# Reading the interface between a minibinder and a thioesterase

The target is a thioesterase from Pseudomonadota, possibly one domain of a larger protein.

Target sequence: MKFSLPQKKVFLHSSNITVNWGDMDALGHVNNTMYFRYMETARVNWLNSLGIKLGENNQSFIIVNAFCEFLAPLTYPQTLEIKTFISKMGNTSIDISHDLEIEDQDQKPNLIANGFVTCVWFDFKENKSASLPTVLTDLFRNLK

Starting binder, a 63-residue miniprotein: DMTLKELLERFLKRNGREAFAEQNRQFLENHGKPPELRRRAEEATVDEFVEMLVENGILKEEQ

Backbone model:
């Protein structure tokens, strides 16, 4: 489609996340803020799969922009599959997108939300942004 | 190279105070900090949150 040529987004990881009854608000739908928590969990799961421990050596990602498009309501009991993609990598930053899907009655995936986040690798001991871990830069060197 | 204050100000400008408060709360929760500190972080300005992180040994003081 467009300018958002995050069409060059590359699949990284998939996480299954269970919706809890307590995640719903009084209207019977998952509160929108919970979508960001699910996406964060998916990112943490992905980074763990690469051996990257957030906070280790006083380094972690800082979110500098986050967006979610809410396409369909989410309710308990449902299990989300959250797919994580990269669309852009700089020296200290990475643009991540997420597709949040559930299976319908026909076992076909339905997209219920999509998200976008810009993350900056940060060194808390030095109080400045830092180069991305080499595991990430090596992983993405051949993705263009 | 950007400091945490600069990054947080950017986030606040682009995403608004409610998103900023939630991010601060999640950050402290992920660091195992107690509910009182998490609630304080939700109400904090950028400067106050940075100072909280310095006071708690998470962030090196600027300058």

The site spans target strands (including I62 to A66 and F122), a helix (including T33, R37 and E40) and nearby loops (including F124). All structures and outcomes here are model predictions, untested by experiment. Each mutant is compared with the reference, meaning the best design so far, and substitutions are always in the binder.

## Mutant 1

Q: Binder L7, in helix 1, rests against target I62, V64, V120 and F122. Does L7A strengthen, weaken or preserve binding?

A: It weakens binding greatly, by this estimate. The model can no longer place the binder reliably. Alanine is probably too small to cover this hydrophobic patch.

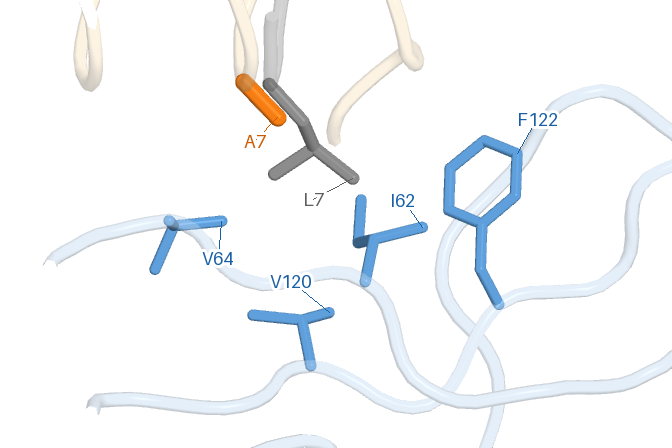
L7A beside target I62, V64, V120 and F122, with the old side chain gray, the new one orange and target residues blue. Dashes in these pictures mark polar contacts in a single prediction; some don't hold up in repeat predictions, and the text doesn't count them.

## Mutant 2

Q: In binder helix 2, Q23 hydrogen-bonds to the backbone of target I63, and F27 touches target F124. What would you expect from Q23Y with F27I?

A: Expect weaker binding, likely, with an uncertain docking position. Tyrosine may not reproduce the amide's hydrogen bond, and isoleucine removes an aromatic contact. Either could be responsible.

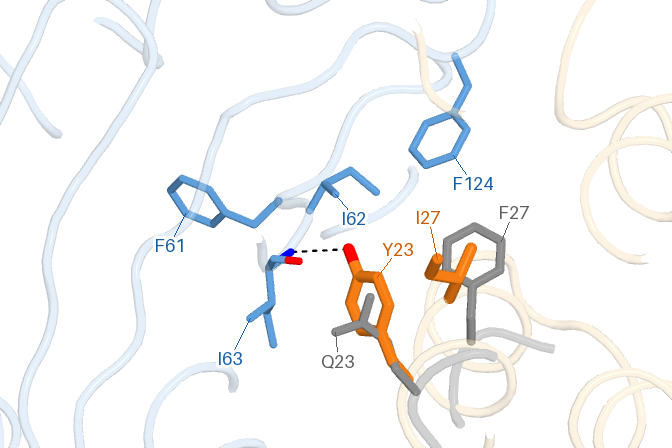
Q23Y and F27I near target I62, I63 and F124.

## Mutant 3

Q: Binder D1, at the chain's start, touches target K128, while N30 in helix 2 hydrogen-bonds to target E40. Judge the D1S and N30T variant: does binding drop?

A: No, predicted binding climbs, and this becomes the reference. S1 only grazes target K128 and S129, and T30 keeps the bond to E40. Binder Q23 now lies against target I63, and binder H31 hydrogen-bonds to target S60. Helix 2 may be seated better, though neither substitution can be credited alone.

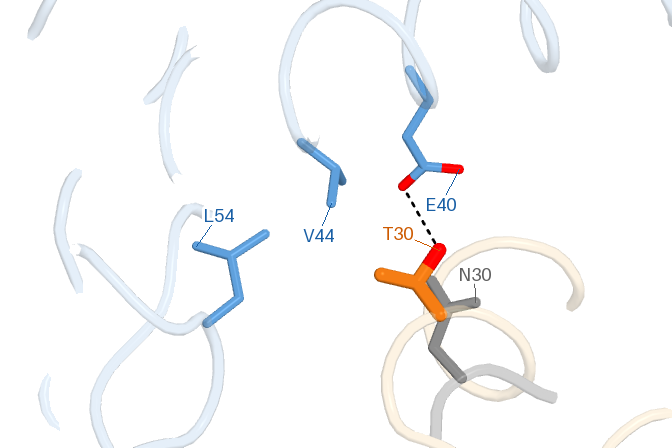
N30T near target E40, V44 and L54.

## Mutant 4

Q: Binder K33 sits in a loop and makes no lasting contact with the target. True or false: K33L would favor binding.

A: True, the model predicts, and K33L is carried forward. L33 also stays clear of the target, although binder Q26 gains a contact with target E40. The contacts do not explain the improvement, which may be indirect.

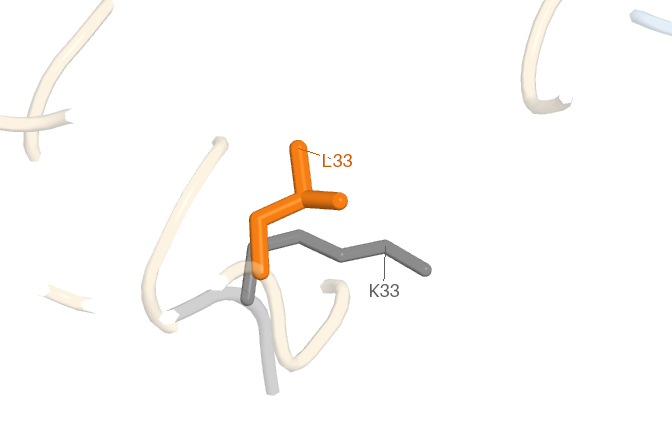
K33L, with no target residue close enough to be drawn.

## Mutant 5

Q: Binder L4, in helix 1, touches target I62 and F122 and hydrogen-bonds through its backbone to N127. Binder L7 covers target I62, V64, V120 and F122. In what direction, if any, would L4A with L7R move binding?

A: Sharply downward, as modelled. No dependable complex emerges. Burying a charged arginine on a nonpolar patch is a plausible cause, but L4 shrinks at the same time.

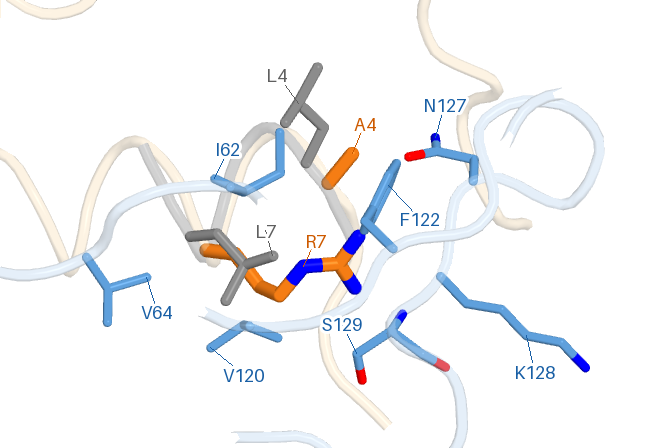
L4A and L7R laid onto the earlier design's pose, near target I62, V64, F122 and N127.

## Mutant 6

Q: Binder L4 touches target I62 and F122, with a backbone bond to N127. Should one worry that L4A alone might wreck binding?

A: No, it is predicted to leave binding about the same, and the reference stands. A4 loses target I62 but keeps F122 and the N127 bond, which needs no particular side chain. This points to L7R as the main problem in mutant 5.

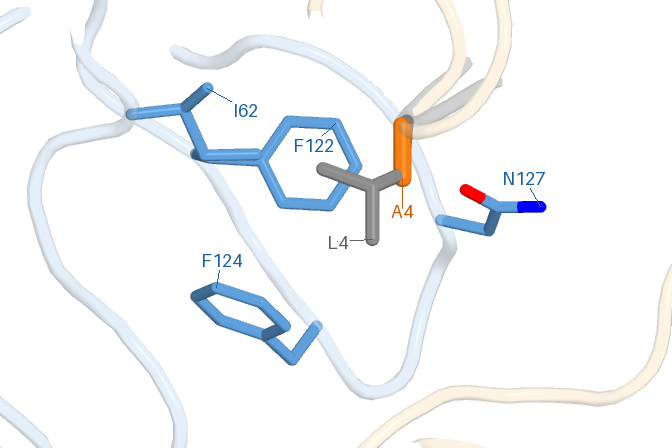
L4A near target I62, F122, F124 and N127.

## Mutant 7

Q: Binder Q26, in helix 2, touches target E40, and binder E62, in the tail, hydrogen-bonds to target N127. Does Q26R with E62K strengthen, weaken or preserve binding?

A: It roughly preserves binding, by this estimate, and is not kept. R26 forms a salt bridge with target E40 and touches R37, while K62 lets go of the target. The gain and loss may cancel, or both may matter little because water competes for such polar contacts.

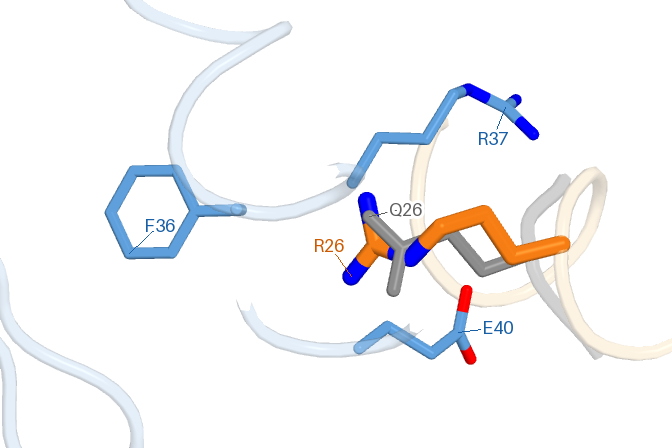
Q26R near target F36, R37 and E40.

## Mutant 8

Q: Binder L7 lies on target I62, V64, V120 and F122, and binder E62 bonds to target N127. What would you expect from L7M with E62D?

A: Expect much weaker binding, likely. Yet M7 and D62 keep the same partners. Binder M2 loses a backbone bond to target S129, and binder E18 gains a contact with target T33, which hardly explains so large a fall. Flexible methionine may fit less snugly than leucine, but its effect is not isolated.

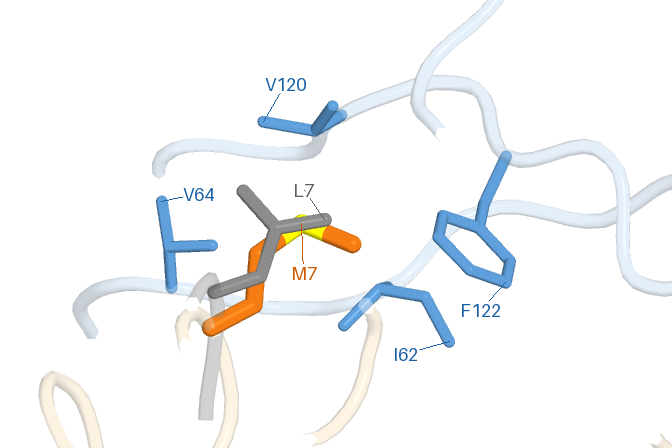
L7M against target I62, V64, V120 and F122.

## Mutant 9

Q: One helical turn beyond L7 and its hydrophobic patch, binder F11 lies along target I63, V64 and N65. Judge the L7F and F11L variant: does binding drop?

A: Yes, predicted binding drops. F7 reaches the same patch, but L11 loses target V64. Binder M2 loses its backbone bonds to target S129, and binder R14 its bond to the V64 backbone, although binder L4, N15 and E18 gain contacts. Swapping the ring's position may shift helix 1 on the strands.

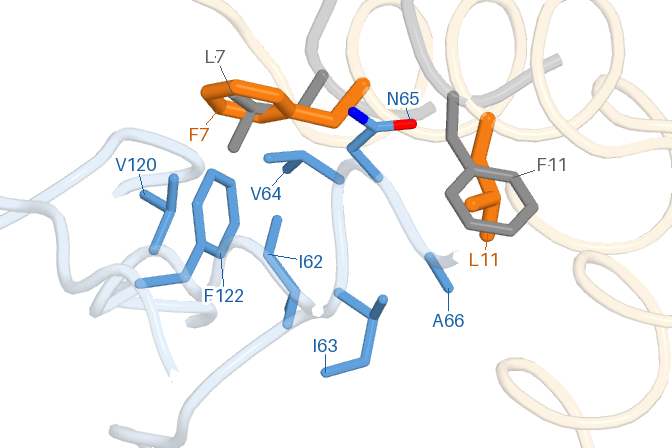
L7F and F11L near target I62 to A66, V120 and F122.

## Mutant 10

Q: Binder N15, in helix 1, hydrogen-bonds to target N65 and the A66 backbone, and binder Q23 touches target I63. True or false: N15K with Q23L would favor binding.

A: False; it is predicted to disfavor binding strongly. The binder's placement becomes uncertain. An amide can both donate and accept hydrogen bonds along a strand, whereas lysine only donates and leucine's side chain does neither. Either loss could matter.

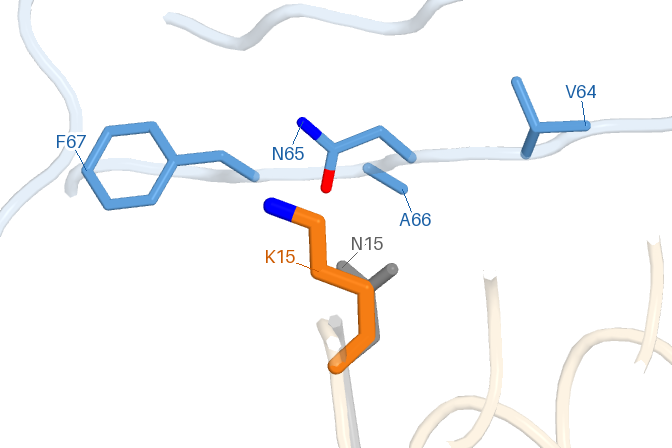
N15K laid onto the earlier design's pose, near target V64, N65, A66 and F67.

## Mutant 11

Q: Binder L4 and L7 share target I62 and F122, and L7 also reaches V64 and V120. In what direction, if any, would L4K with L7R move binding?

A: Steeply downward, by prediction, and the model settles on no clear arrangement. Both positions now bring positive charge to a greasy surface. Because L7R also appears in mutant 5, this says little about L4K itself.

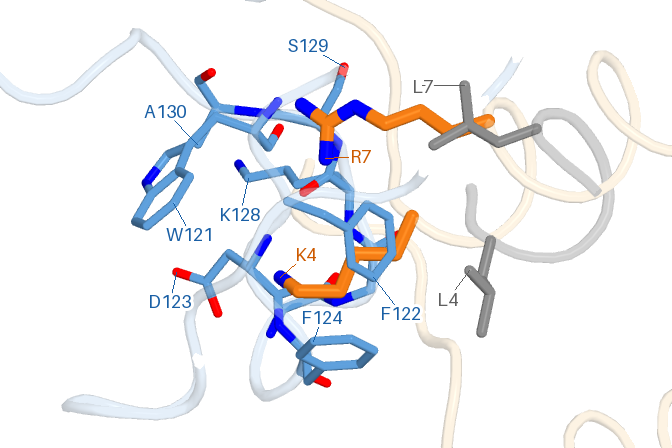
L4K and L7R laid onto the earlier design's pose, near target F122, F124 and N127.

## Mutant 12

Q: Binder R14, in helix 1, bonds to the backbone of target V64 and touches N65. Binder E29, in helix 2, forms a salt bridge with target R37. Should one worry that R14N with E29N might wreck binding?

A: No, modelled binding is about the same, so the reference stays. N14 keeps both contacts and adds a hydrogen bond to target N65, while N29 disengages. Binder F11 loses target N65, but binder H31 gains target F124 and binder K60 pairs with target E126. The R37 salt bridge seems dispensable in this combination.

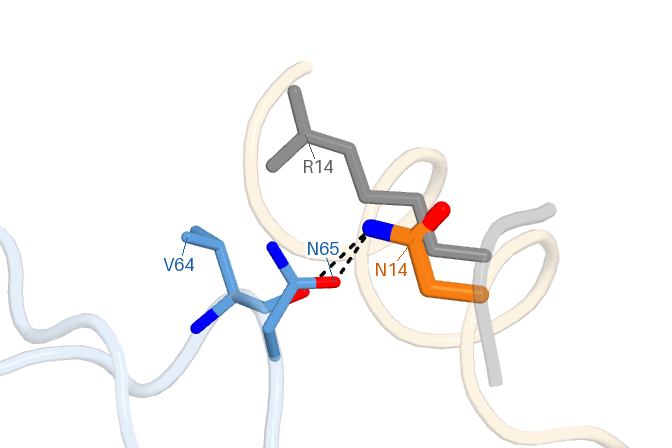
R14N beside target V64 and N65.

## Mutant 13

Q: Binder N15 bonds to target N65 and A66. Binder K60, in the tail, pairs backbone to backbone with target F124 and touches K125 and E126. Does N15W with K60R strengthen, weaken or preserve binding?

A: It weakens binding severely, by this estimate, leaving no trustworthy docked structure. K60R keeps its charge and backbone groups, so suspicion falls on the bulky tryptophan replacing a small amide. That agrees with mutant 10, though neither mutant isolates position 15.

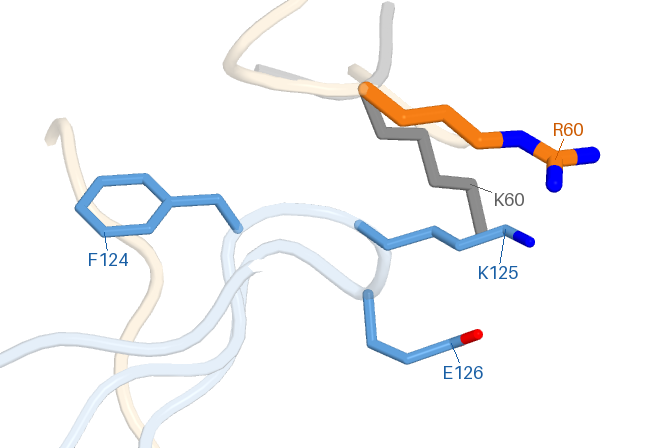
K60R near target F124, K125 and E126.

## Mutant 14

Q: Binder L7 covers target I62, V64, V120 and F122, and binder Q26 touches target E40. What would you expect from L7E with Q26E?

A: Expect far weaker binding, likely. The model cannot dock this mutant convincingly. E7 would put a carboxylate on nonpolar side chains, and E26 could repel target E40, so both substitutions are suspect.

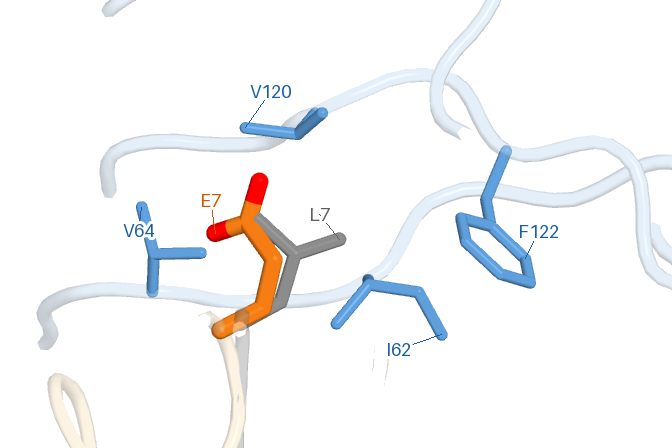
L7E laid onto the earlier design's pose, near target I62, V64, V120 and F122.

## Mutant 15

Q: In binder helix 2, A19 has no regular partner on the target, and H31 hydrogen-bonds to target S60. Judge the A19L and H31F variant: does binding drop?

A: No, predicted binding climbs substantially, and this is the new reference. L19 reaches target F36, and F31 nestles against target G55, N58 and F124. Binder E18 and E22 engage target T33, and binder L4 adds target F124. Binder M2 loses its bonds to target S129, and binder L7 loses target I62. New hydrophobic contact at both ends of helix 2 probably outweighs the losses, though each substitution's share is unknown.

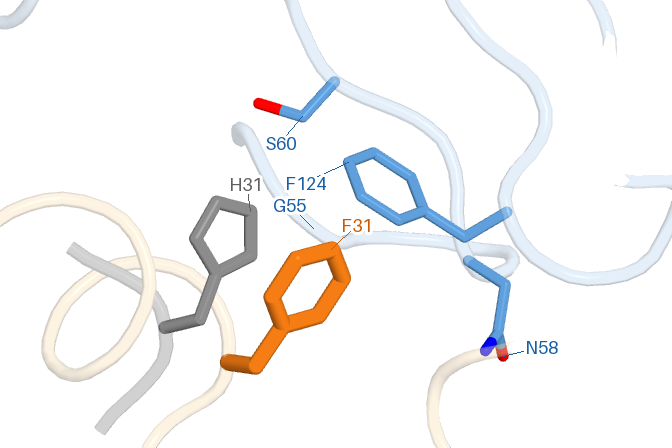
H31F near target G55, N58, S60 and F124.

## Mutant 16

Q: In binder helix 2, E22 touches target T33 and forms a salt bridge with R37. Binder R25 bridges to target E40 but sits close to the like-charged R37. True or false: E22Q with R25E would favor binding.

A: False; predicted binding is essentially unaffected, and the pair is not kept. E25 takes over the bridge to target R37, while Q22 touches R37 and bonds to the T33 backbone. The bridge to target E40 goes, as does binder E18's bond to T33. One polar network seems to replace another of similar worth.

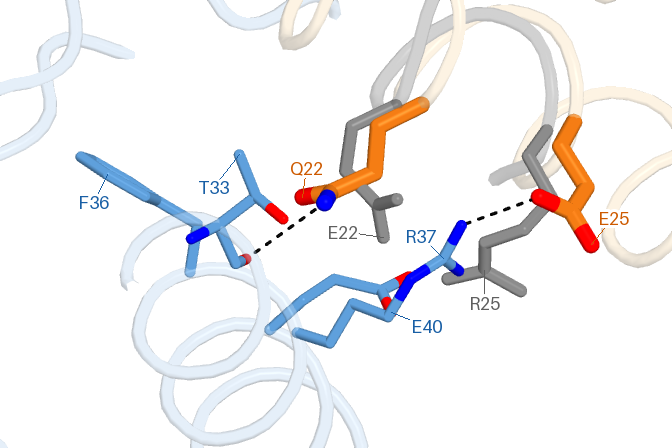
E22Q and R25E near target T33, F36, R37 and E40.

## Mutant 17

Q: Binder L4 touches target I62, F122 and F124, with a backbone bond to N127, and binder F11 lies on target I63, V64 and N65. In what direction, if any, would L4R with F11Y move binding?

A: Far downward, as computed, with no reliable placement. Position 4 tolerated alanine earlier, but a long, charged side chain may be harder to accommodate. Tyrosine's hydroxyl could also crowd the strand, and the two effects cannot be separated.

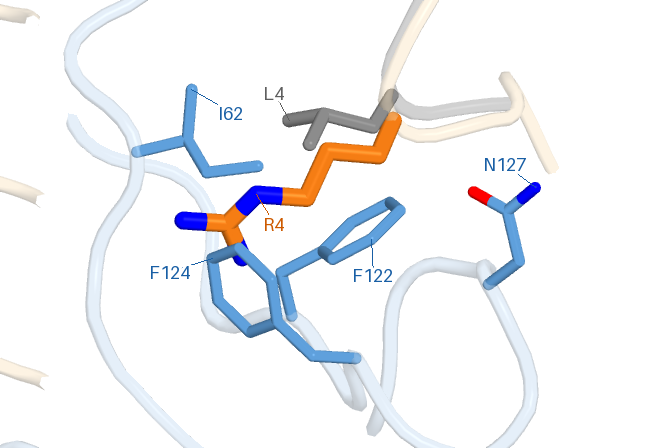
L4R laid onto the earlier design's pose, near target I62, F122, F124 and N127.

## Mutant 18

Q: Binder F11 lies on target I63, V64 and N65, and binder L53, in helix 4, touches target F124. Should one worry that F11I with L53A might wreck binding?

A: Binding is predicted to worsen, though not to collapse. I11 loses target N65, and A53 no longer reaches the target. Binder M2 regains a backbone bond to target S129, and binder L7 picks up target I62 and V64. Both smaller side chains cover less surface, which probably explains the decline.

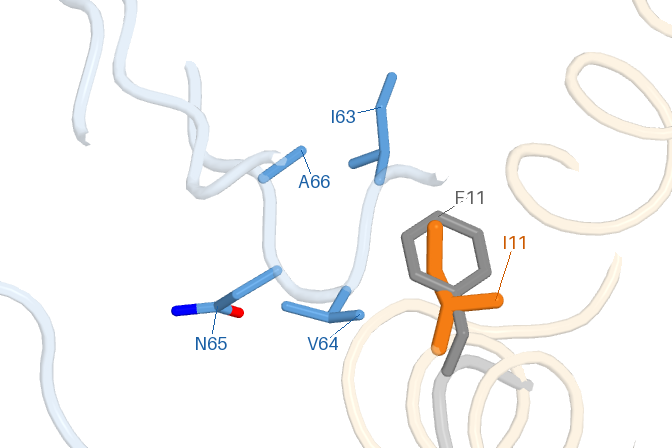
F11I near target I63, V64, N65 and A66.

## What this target wants

The best design is mutant 15, which carries D1S, A19L, N30T, H31F and K33L. Its predicted binding is far better than the starting binder's, and its interface is modelled with confidence.

Final sequence: SMTLKELLERFLKRNGRELFAEQNRQFLETFGLPPELRRRAEEATVDEFVEMLVENGILKEEQ

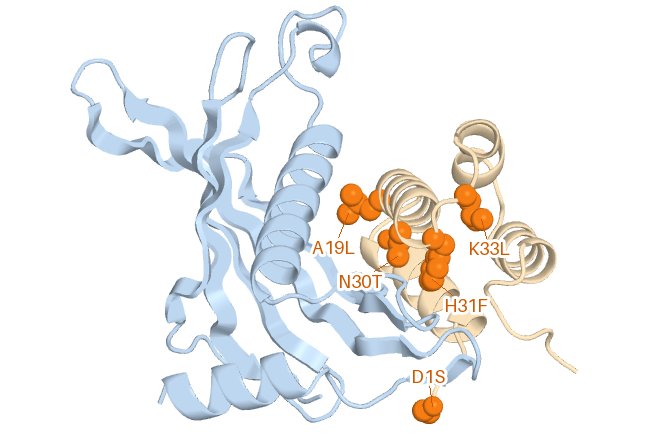
The whole final complex, with the target pale blue, the binder pale orange and side chains that differ from the start as orange spheres.

The predictions favor well-fitted hydrophobic contact. In binder helix 1, that means leucine at 7, beside target F122, and phenylalanine at 11, along target I63 to N65. Every mutant altering either fares worse, although only L7A is tested alone. Binder position 4 accepts leucine or alanine. In helix 2, the favored pair is L19 against target F36 with F31 against target G55, N58 and F124. Binder L4, F27, L53, I58 and L59 also gather around target F124.

The predictions also favor keeping the binder's amides at N15 and Q23, which bond to the backbone of target A66 and I63, though this evidence comes from paired substitutions. Polar contacts around target R37 and E40 look more interchangeable, and rearranging salt bridges there brings no clear gain.

The changes to avoid, by these predictions, are shrinking binder L7, putting charge at 7 and perhaps at 4, replacing the phenylalanine at 11, and placing a long or bulky side chain at 15.